The target was a peptidase S24/S26A/S26B/S26C domain-containing protein from Actinomycetes.

Target sequence: MGKMEMIAARVAEGATVDFRPSGSSMVPLIRSGDLVTVAPVDPARLEVGDIVLARVAGTVYLHLVSALDPARGRVQISNNRGRVNGWTGRERVFGICVAVKGDHRPGAMAKSVAHEPNPQASDRAPSNDQ

Starting minibinder, 87 residues: DYYELYQYYRSMLRLARRGLRQTRRMLRQARGSSREDQETYRRSARRLRRLIRFYRREVRRYARLARRSPRFRRNGLRGAGRRRRRQ

Structure prediction before any mutation:
């Protein structure tokens, strides 16, 4: 499982994750090595301009919502270089970027879903999960 | 930084304009769909028009600020009264 898929799995389970993506496809919104914070998202609140962690055709991206089709429950994902990655279902949008380099993105936190992730204090001990 | 905010809102404006064109296309393609589906696309288009108005306003605002005061931005003395402004 690749690094982006592991991050997506953690966010899908309710974790807020900090990580540093590489590449230039989101410049100048995110530059390679910038620290980003991605939180679980309420997909019904997504808007054009949100940066989301989503799977499109088997690949996980941290890219832009460029269009919405609410009647079909679909979201179009694009990079910031004009390339459309494709349409994907709401269930394949795992999280929303709420901060880049510690600066909060306007309005993004309001779209996140509150969750109390189980701490990683107890390795292989799932009894803390209730 | 005013120039970074200007670039940010320009990017968002471009994206919102593209989203509105796509939403209008979907509405045209939905003319045989239920009234509920058509209204959903109309609501989306209205939201995008409001976002475009907001982003255009912010682009103009930060374009002006970035041009007027690059030297005052580097000096960083916001509480120094009139010395922060070039007039």
């Amino acid at each position: 499982m690749g690094k982006m898929e592991m991050i997506a799995a953690r966010v899908a389970e309710g974790a807020t994750v900090d990580f540093r993506p590489s590449g230039s496809s989101m410049v100048p919104l995110i530059r390679s090595g910038d620290l980003v914070t991605v939180a679980p998202v309420d997909p019904a609140r997504l808007e054009v301009g949100d940066i989301v962690l989503a799977r499109v055709a088997g690949t996980v991206y941290l890219h832009l919502v460029s269009a919405l089709d609410p009647a079909r429950g679909r979201v179009q994902i694009s990079n910031n270089r004009g390339r459309v990655n494709g349409w994907t279902g709401r269930e394949r949008v795992f999280g929303i970027c709420v901060a880049v380099k510690g600066d909060h993105r306007p309005g993004a936190m309001a779209k996140s879903v509150a969750h109390e992730p189980n701490p990683q204090a107890s390795d292989r001990a799932p009894s803390n999960d209730q | 930084d005013y120039y970074e905010l200007y670039q940010y809102y320009r990017s968002m404006l471009r994206l919102a304009r593209r989203g509105l064109r796509q939403t209008r296309r979907m509405l045209r393609q939905a003319r045989g769909s239920s009234r509920e589906d058509q209204e959903t696309y109309r609501r989306s288009a209205r939201r995008l028009r409001r976002l475009i108005r907001f982003y255009r306003r912010e682009v103009r605002r930060y374009a002006r600020l970035a041009r007027r005061s690059p030297r005052f931005r580097r000096n960083g003395l916001r509480g120094a009264g009139r010395r922060r402004r070039r007039q």

Every structure and binding outcome here was computed, and none was measured.

The first variant combined Q22L and D37I, and our model estimated that the pair diminished binding relative to the starting design, which remained the reference. Gln22, on the binder's first helix, had rested against target Ala67 and hydrogen-bonded to target Gln76. Leucine kept the packing, but its side chain could not form the bond. On the second helix, Ile37 met target Ala71 just as Asp37 had. The lost hydrogen bond seemed the likelier cause, although neither change was tested alone.

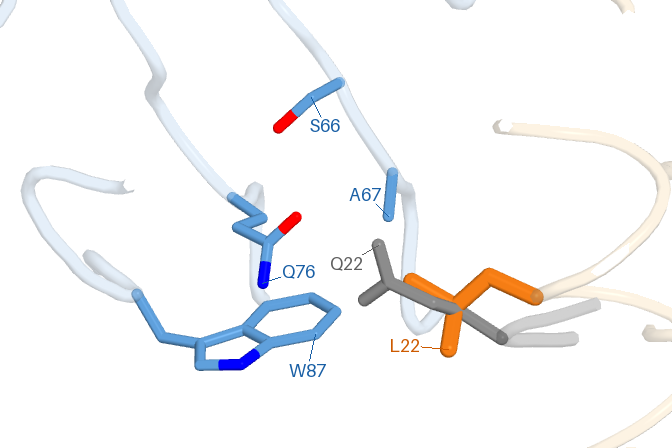
Q22L beside target Ser66, Ala67, Gln76 and Trp87, with the old side chain in gray, the new one in orange and target residues in blue. These views use one predicted model apiece and draw its polar contacts as dashes; the text goes by what most predictions agree on, which may be fewer bonds.

By the model's reckoning, the variant carrying A16D and R47Y was a far weaker binder than the reference. Ala16, on the first helix, had only grazed target Val48, while Arg47, on the second, had lain against target Glu47. The variant could not be placed reliably on the target. A carboxylate near a hydrophobic valine could have been costly, as could the loss of a positive charge beside a glutamate, and the effects could not be separated.

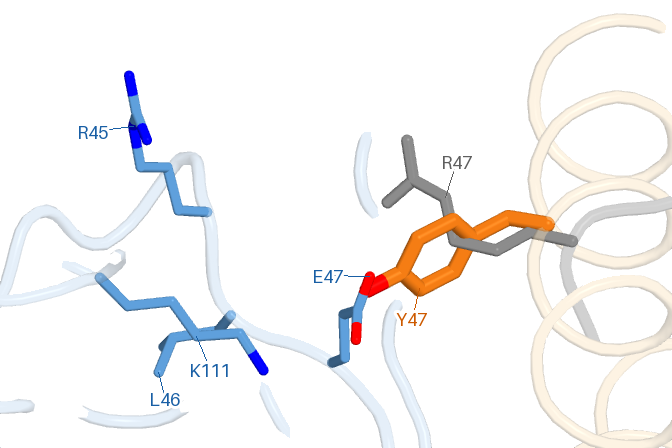
R47Y laid onto the reference pose, with target Arg45, Leu46, Glu47 and Lys111.

With L15S, the binder was expected to bind much less tightly. Leu15, on the first helix, had nestled among target Val48, Gly49, Leu64 and Ser66, and with serine there no convincing complex emerged. A small polar side chain probably left this largely hydrophobic patch unfilled, which suggested that the leucine served as an anchor.

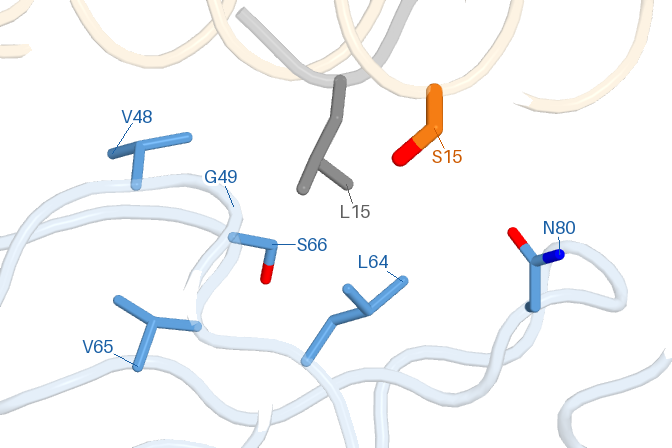
L15S among target Val48, Gly49, Leu64, Val65, Ser66 and Asn80.

Next came S11K, and predicted binding worsened sharply. Ser11, one helical turn from Leu15 in the binder, had made only glancing contact with target Leu29 and Asn80. The lysine variant had no dependable binding position. Light contact need not mean spare room, and a long, charged side chain may have been hard to accommodate so close to the hydrophobic patch.

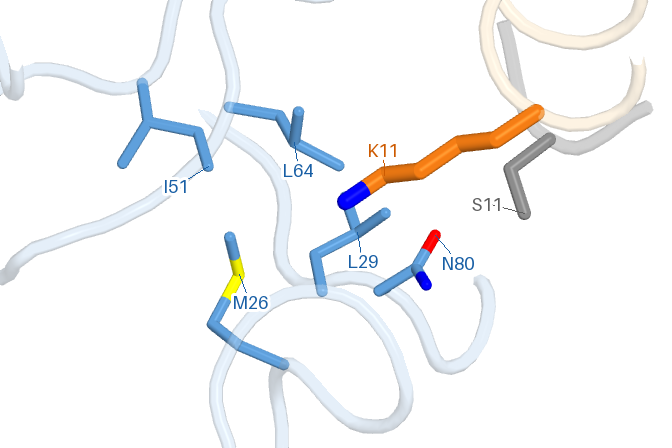
S11K laid onto the reference pose, with target Met26, Leu29, Ile51, Leu64 and Asn80.

According to the prediction, the R47E variant bound the target far worse than the reference. Binder Arg47 had leaned on target Glu47, and once its charge was reversed the model could not settle on an arrangement for the two proteins. Repulsion between neighboring glutamates was a plausible reason. A need for positive charge here would also fit the earlier variant containing R47Y.

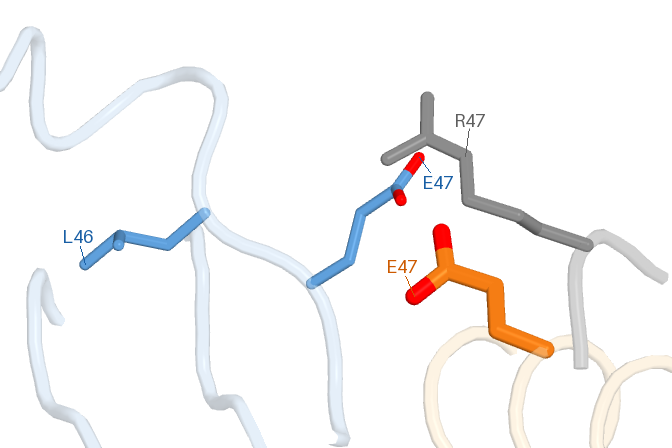
R47E beside target Leu46 and Glu47.

We tried L48W, and binding dropped steeply, per the model. Leu48, on the binder's second helix, had packed against target Val48, whereas the tryptophan variant gave no trustworthy complex. Both side chains are hydrophobic, so the difficulty probably lay in size and shape, with the broad indole ring unable to fit where leucine had.

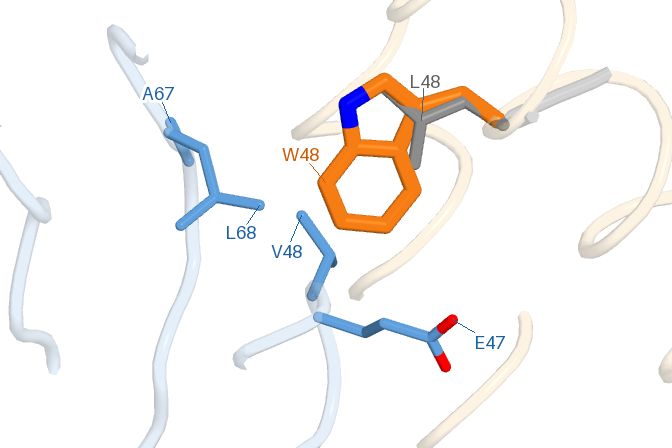
L48W laid onto the reference pose, with target Glu47, Val48, Ala67 and Leu68.

Our model estimated that Q7L boosted binding. Gln7, early in the first helix, had made no lasting contact with the target, but leucine settled against Pro28 in a target loop. Binder Ser11 also came to pack against target Leu29. A proline ring offers a nonpolar surface that suits leucine, and covering it may have steadied this end of the helix. The Q7L variant became the reference.

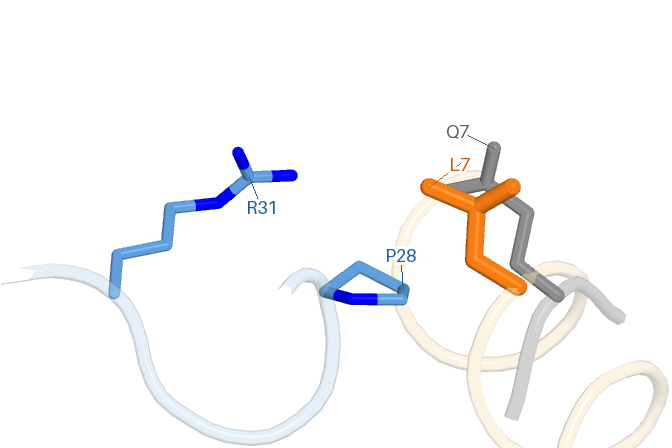
Q7L beside target Pro28 and Arg31.

By the model's reckoning, the L48F variant was a much weaker binder than the new reference. Binder Leu48 had still been in contact with target Val48, and with phenylalanine the binder's placement became uncertain. Although smaller than tryptophan, phenylalanine is also flat and rigid, which strengthened the inference that this spot suited a branched aliphatic side chain better than a ring.

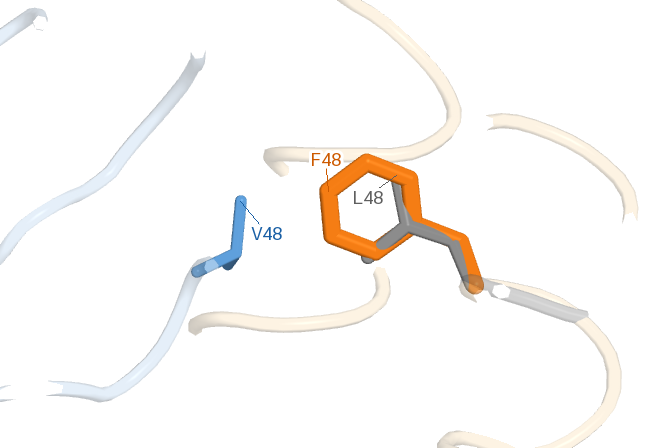
L48F laid onto the reference pose, with target Val48.

With Y8W, the binder was expected to bind about as tightly as before. Tyr8, on the first helix, had touched target Leu29 and Pro106. Tryptophan kept the contact with Leu29 and exchanged Pro106 for target Arg105. These loops apparently had room for either aromatic residue, with one contact making up for the other. The reference kept its tyrosine.

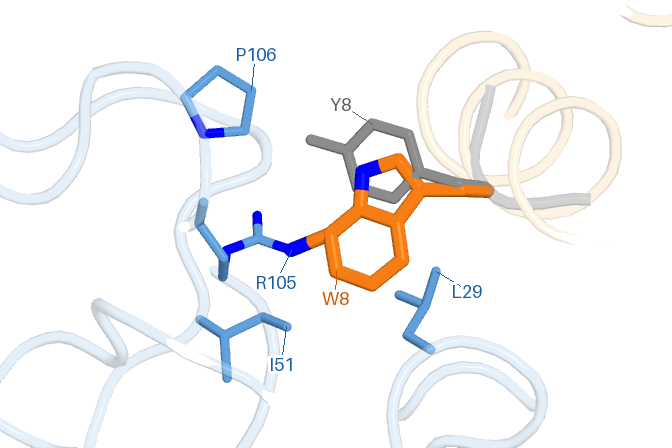
Y8W among target Leu29, Ile51, Arg105 and Pro106.

For M26Y, the computed consequence was much worse binding. Met26, on the binder's first helix, had lain against target Asp69 and Trp87. Tyrosine retained those contacts and added a hydrogen bond to target Arg74, but the binder shifted. Its Ser11 came away from target Leu29, and its Leu15 from target Val48 and Gly49. Fitting a stiff ring in place of flexible methionine seemed to cost more along the helix than the new bond repaid.

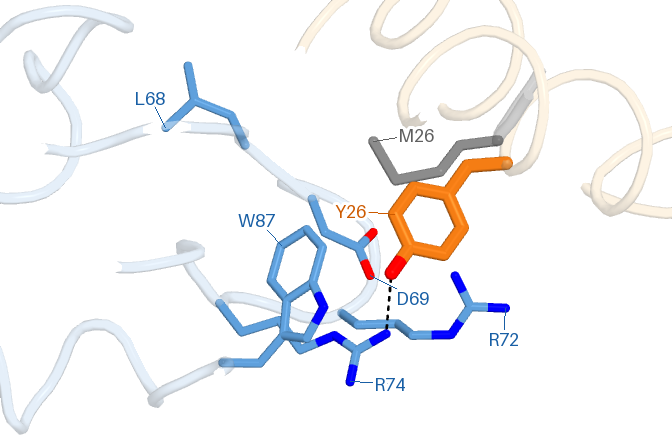
M26Y among target Leu68, Asp69, Arg72, Arg74 and Trp87.

R47E was then repeated with Q7L in place, and according to the prediction this variant bound far worse than the reference. In that reference, binder Arg47 both packed against target Glu47 and formed a salt bridge with it. Glutamate again left the model without a reliable complex, consistent with an attraction having been turned into a repulsion.

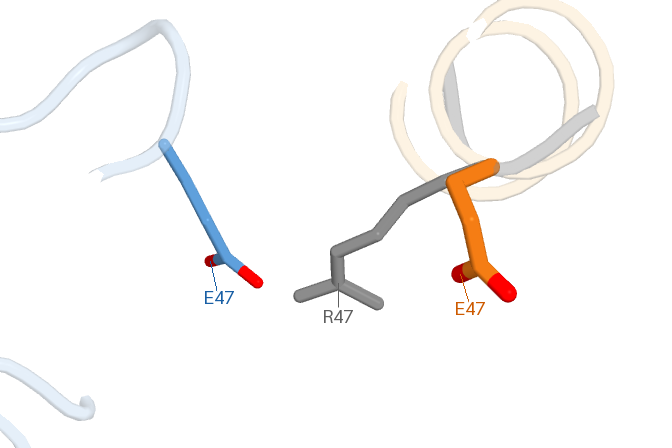
R47E laid onto the reference pose, with target Glu47.

We tried L51K, and binding rose, per the model. Leu51, a turn beyond Arg47 on the binder's second helix, had had no consistent partner on the target. Lysine reached target Glu47, lying against it and forming a salt bridge. Its length and positive charge probably let it engage an acidic group to which leucine had little to offer. L51K joined Q7L in the reference.

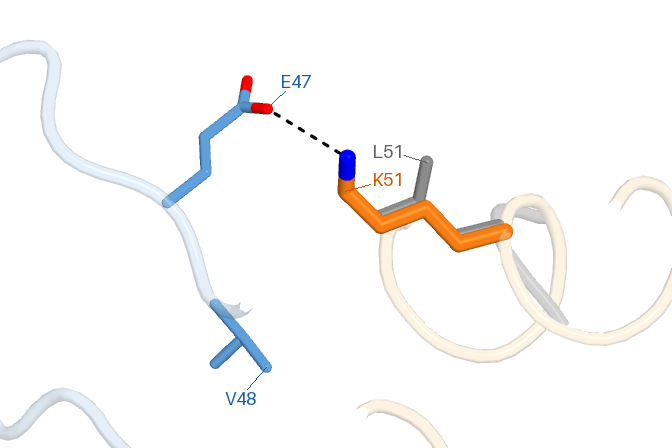
L51K beside target Glu47 and Val48.

Our model estimated that R85A left binding essentially unchanged. Position 85 lay in the loop at the binder's C-terminal end, and neither arginine nor alanine held any persistent contact with the target. Removing this charge presumably took little from the interface, and the change was not carried forward.

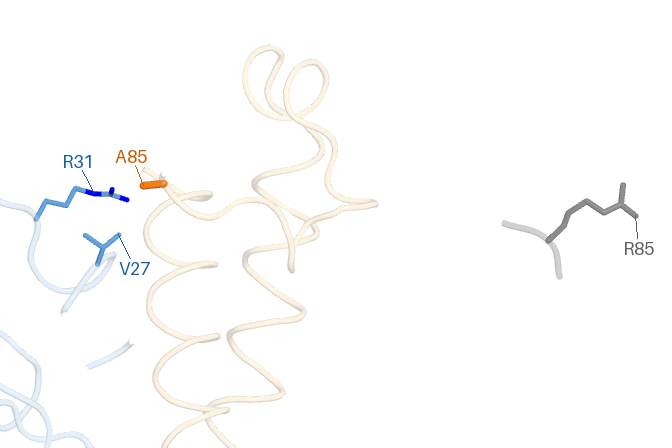
R85A with the earlier binder laid onto the new pose, showing target Val27 and Arg31.

By the model's reckoning, the variant with S44V and G81E was a stronger binder than the reference. Ser44, on the second helix, had only brushed target Pro70, whereas valine packed against both Pro70 and target Leu68. Position 81, on the third helix, made no sustained target contact as glycine or glutamate. Elsewhere, binder Tyr41 gained contact with target Pro70, and binder Met12 traded target Leu29 for Gly49. The valine's added nonpolar surface was the more evident explanation, but no variant isolated it. Both changes entered the reference.

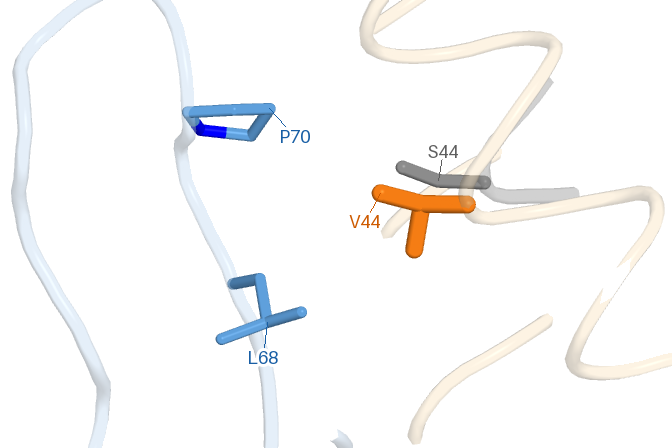
S44V beside target Leu68 and Pro70.

With E4N and L48A together, the binder was expected to bind less tightly. Glu4, near the start of the first helix, had formed a salt bridge with target Arg31, which neutral asparagine lost. Alanine at binder position 48 no longer reached target Val48, and binder Lys51 stopped packing against target Glu47. New contacts, from binder Tyr8 to target Pro106 and from binder Ser11 and Met12 to target Leu29, did not compensate. The missing charge pair, the missing hydrophobic contact or both could have been responsible.

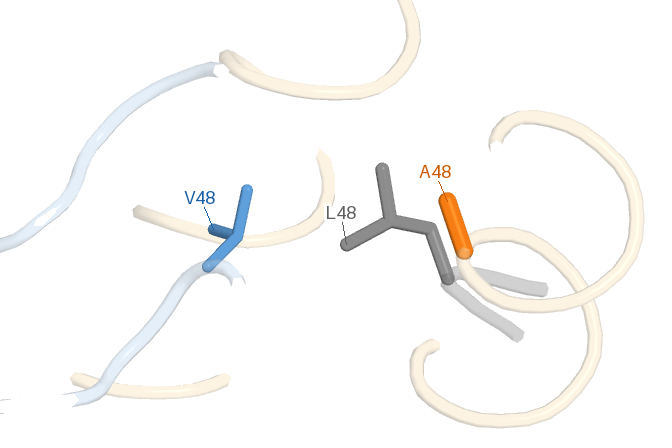
L48A beside target Val48.

When L48Y was made, predicted binding worsened greatly. Binder Leu48 had sat against target Val48, and the tyrosine variant could not be positioned with any certainty. Tyrosine thus behaved like tryptophan and phenylalanine, pointing to the ring more than the hydroxyl. Since the variant containing L48A had suffered less, aromatic bulk appeared harder to tolerate here than a gap.

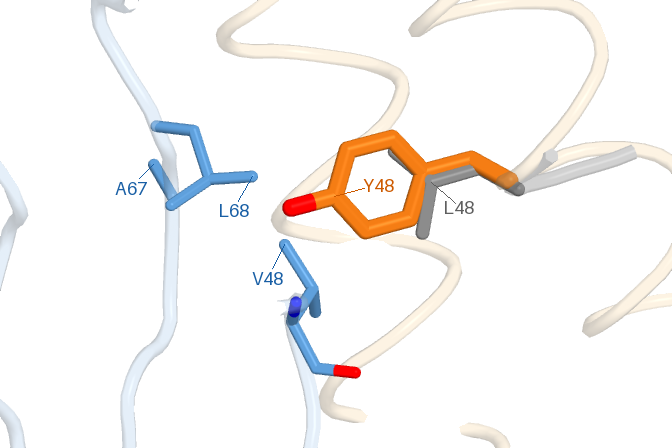
L48Y laid onto the reference pose, with target Val48, Ala67 and Leu68.

According to the prediction, the variant combining S11Y and L15S bound the target far worse than the reference. By this stage, binder Ser11 had a hydrogen bond to target Asn80, and binder Leu15 rested on target Val48, Leu64 and Ser66. No credible binding arrangement was found after the changes. L15S alone had been very damaging earlier and might have accounted for the whole loss, so little could be concluded about tyrosine at position 11.

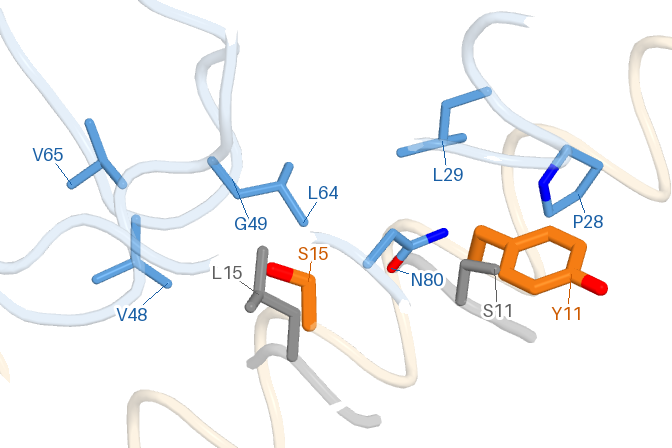
S11Y and L15S among target Pro28, Leu29, Val48, Gly49, Leu64, Val65 and Asn80.

We tried R14H, and binding held roughly steady, per the model. Although position 14 adjoined Leu15 on the binder's first helix, neither arginine nor histidine engaged the target in a stable way. Successive residues in a helix point in different directions, which probably explained such tolerance beside so sensitive a position. The reference retained Arg14.

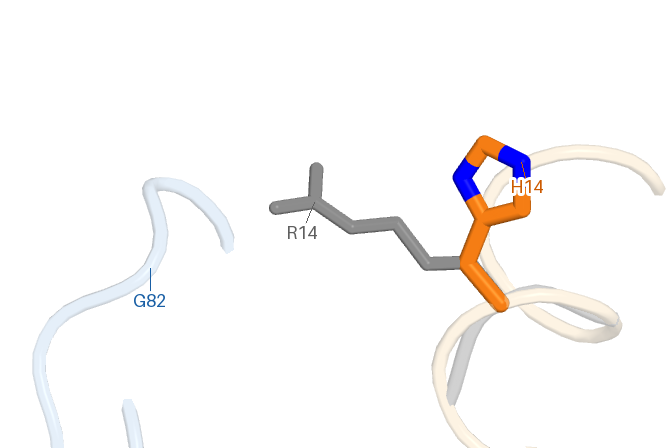
R14H with target Gly82.

The best design overall carried Q7L, S44V, L51K and G81E. It was predicted to bind far better than the starting design, and its interface was modelled with confidence.

Final sequence: DYYELYLYYRSMLRLARRGLRQTRRMLRQARGSSREDQETYRRVARRLRRKIRFYRREVRRYARLARRSPRFRRNGLRGAERRRRRQ

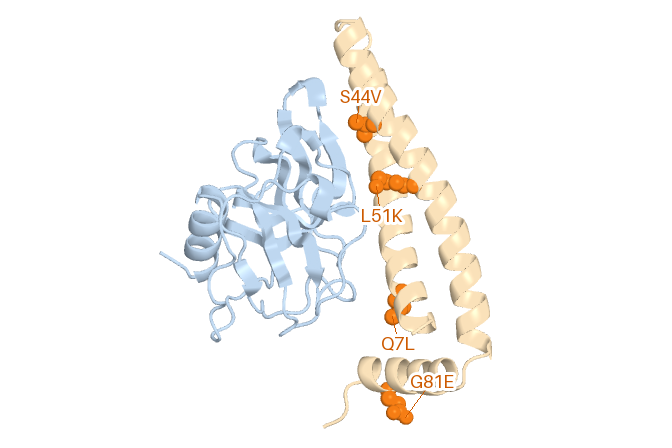
The whole final complex, with the target in pale blue, the binder in pale orange and the side chains that differ from the start as orange spheres.

Taken together, the predictions favored a binder that presented closely fitting nonpolar side chains along its first two helices. At the center were binder Leu15, on target Val48, Leu64 and Ser66, and binder Leu48, also on target Val48. Toward one end, binder Leu7 covered target Pro28, and either tyrosine or tryptophan at position 8 covered target Leu29. Toward the other, flexible binder Met26 suited target Asp69 and Trp87, while binder Val44 probably helped by covering target Leu68 and Pro70. Binder Asp37, Thr40 and Tyr41 lined the target stretch from Asp69 to Ala71, though their individual importance was not established.

Around this surface, the predictions favored complementary polar groups, most clearly positive side chains at binder positions 47 and 51, facing target Glu47. With less certainty, because the evidence came from paired changes, they favored an acid at position 4 for target Arg31 and a hydrogen-bonding glutamine at position 22 for target Gln76. A small serine appeared to suit position 11, beside target Asn80. The changes to avoid, by these predictions, were an aromatic ring at position 48, glutamate at 47, serine at 15, lysine at 11 and tyrosine at 26.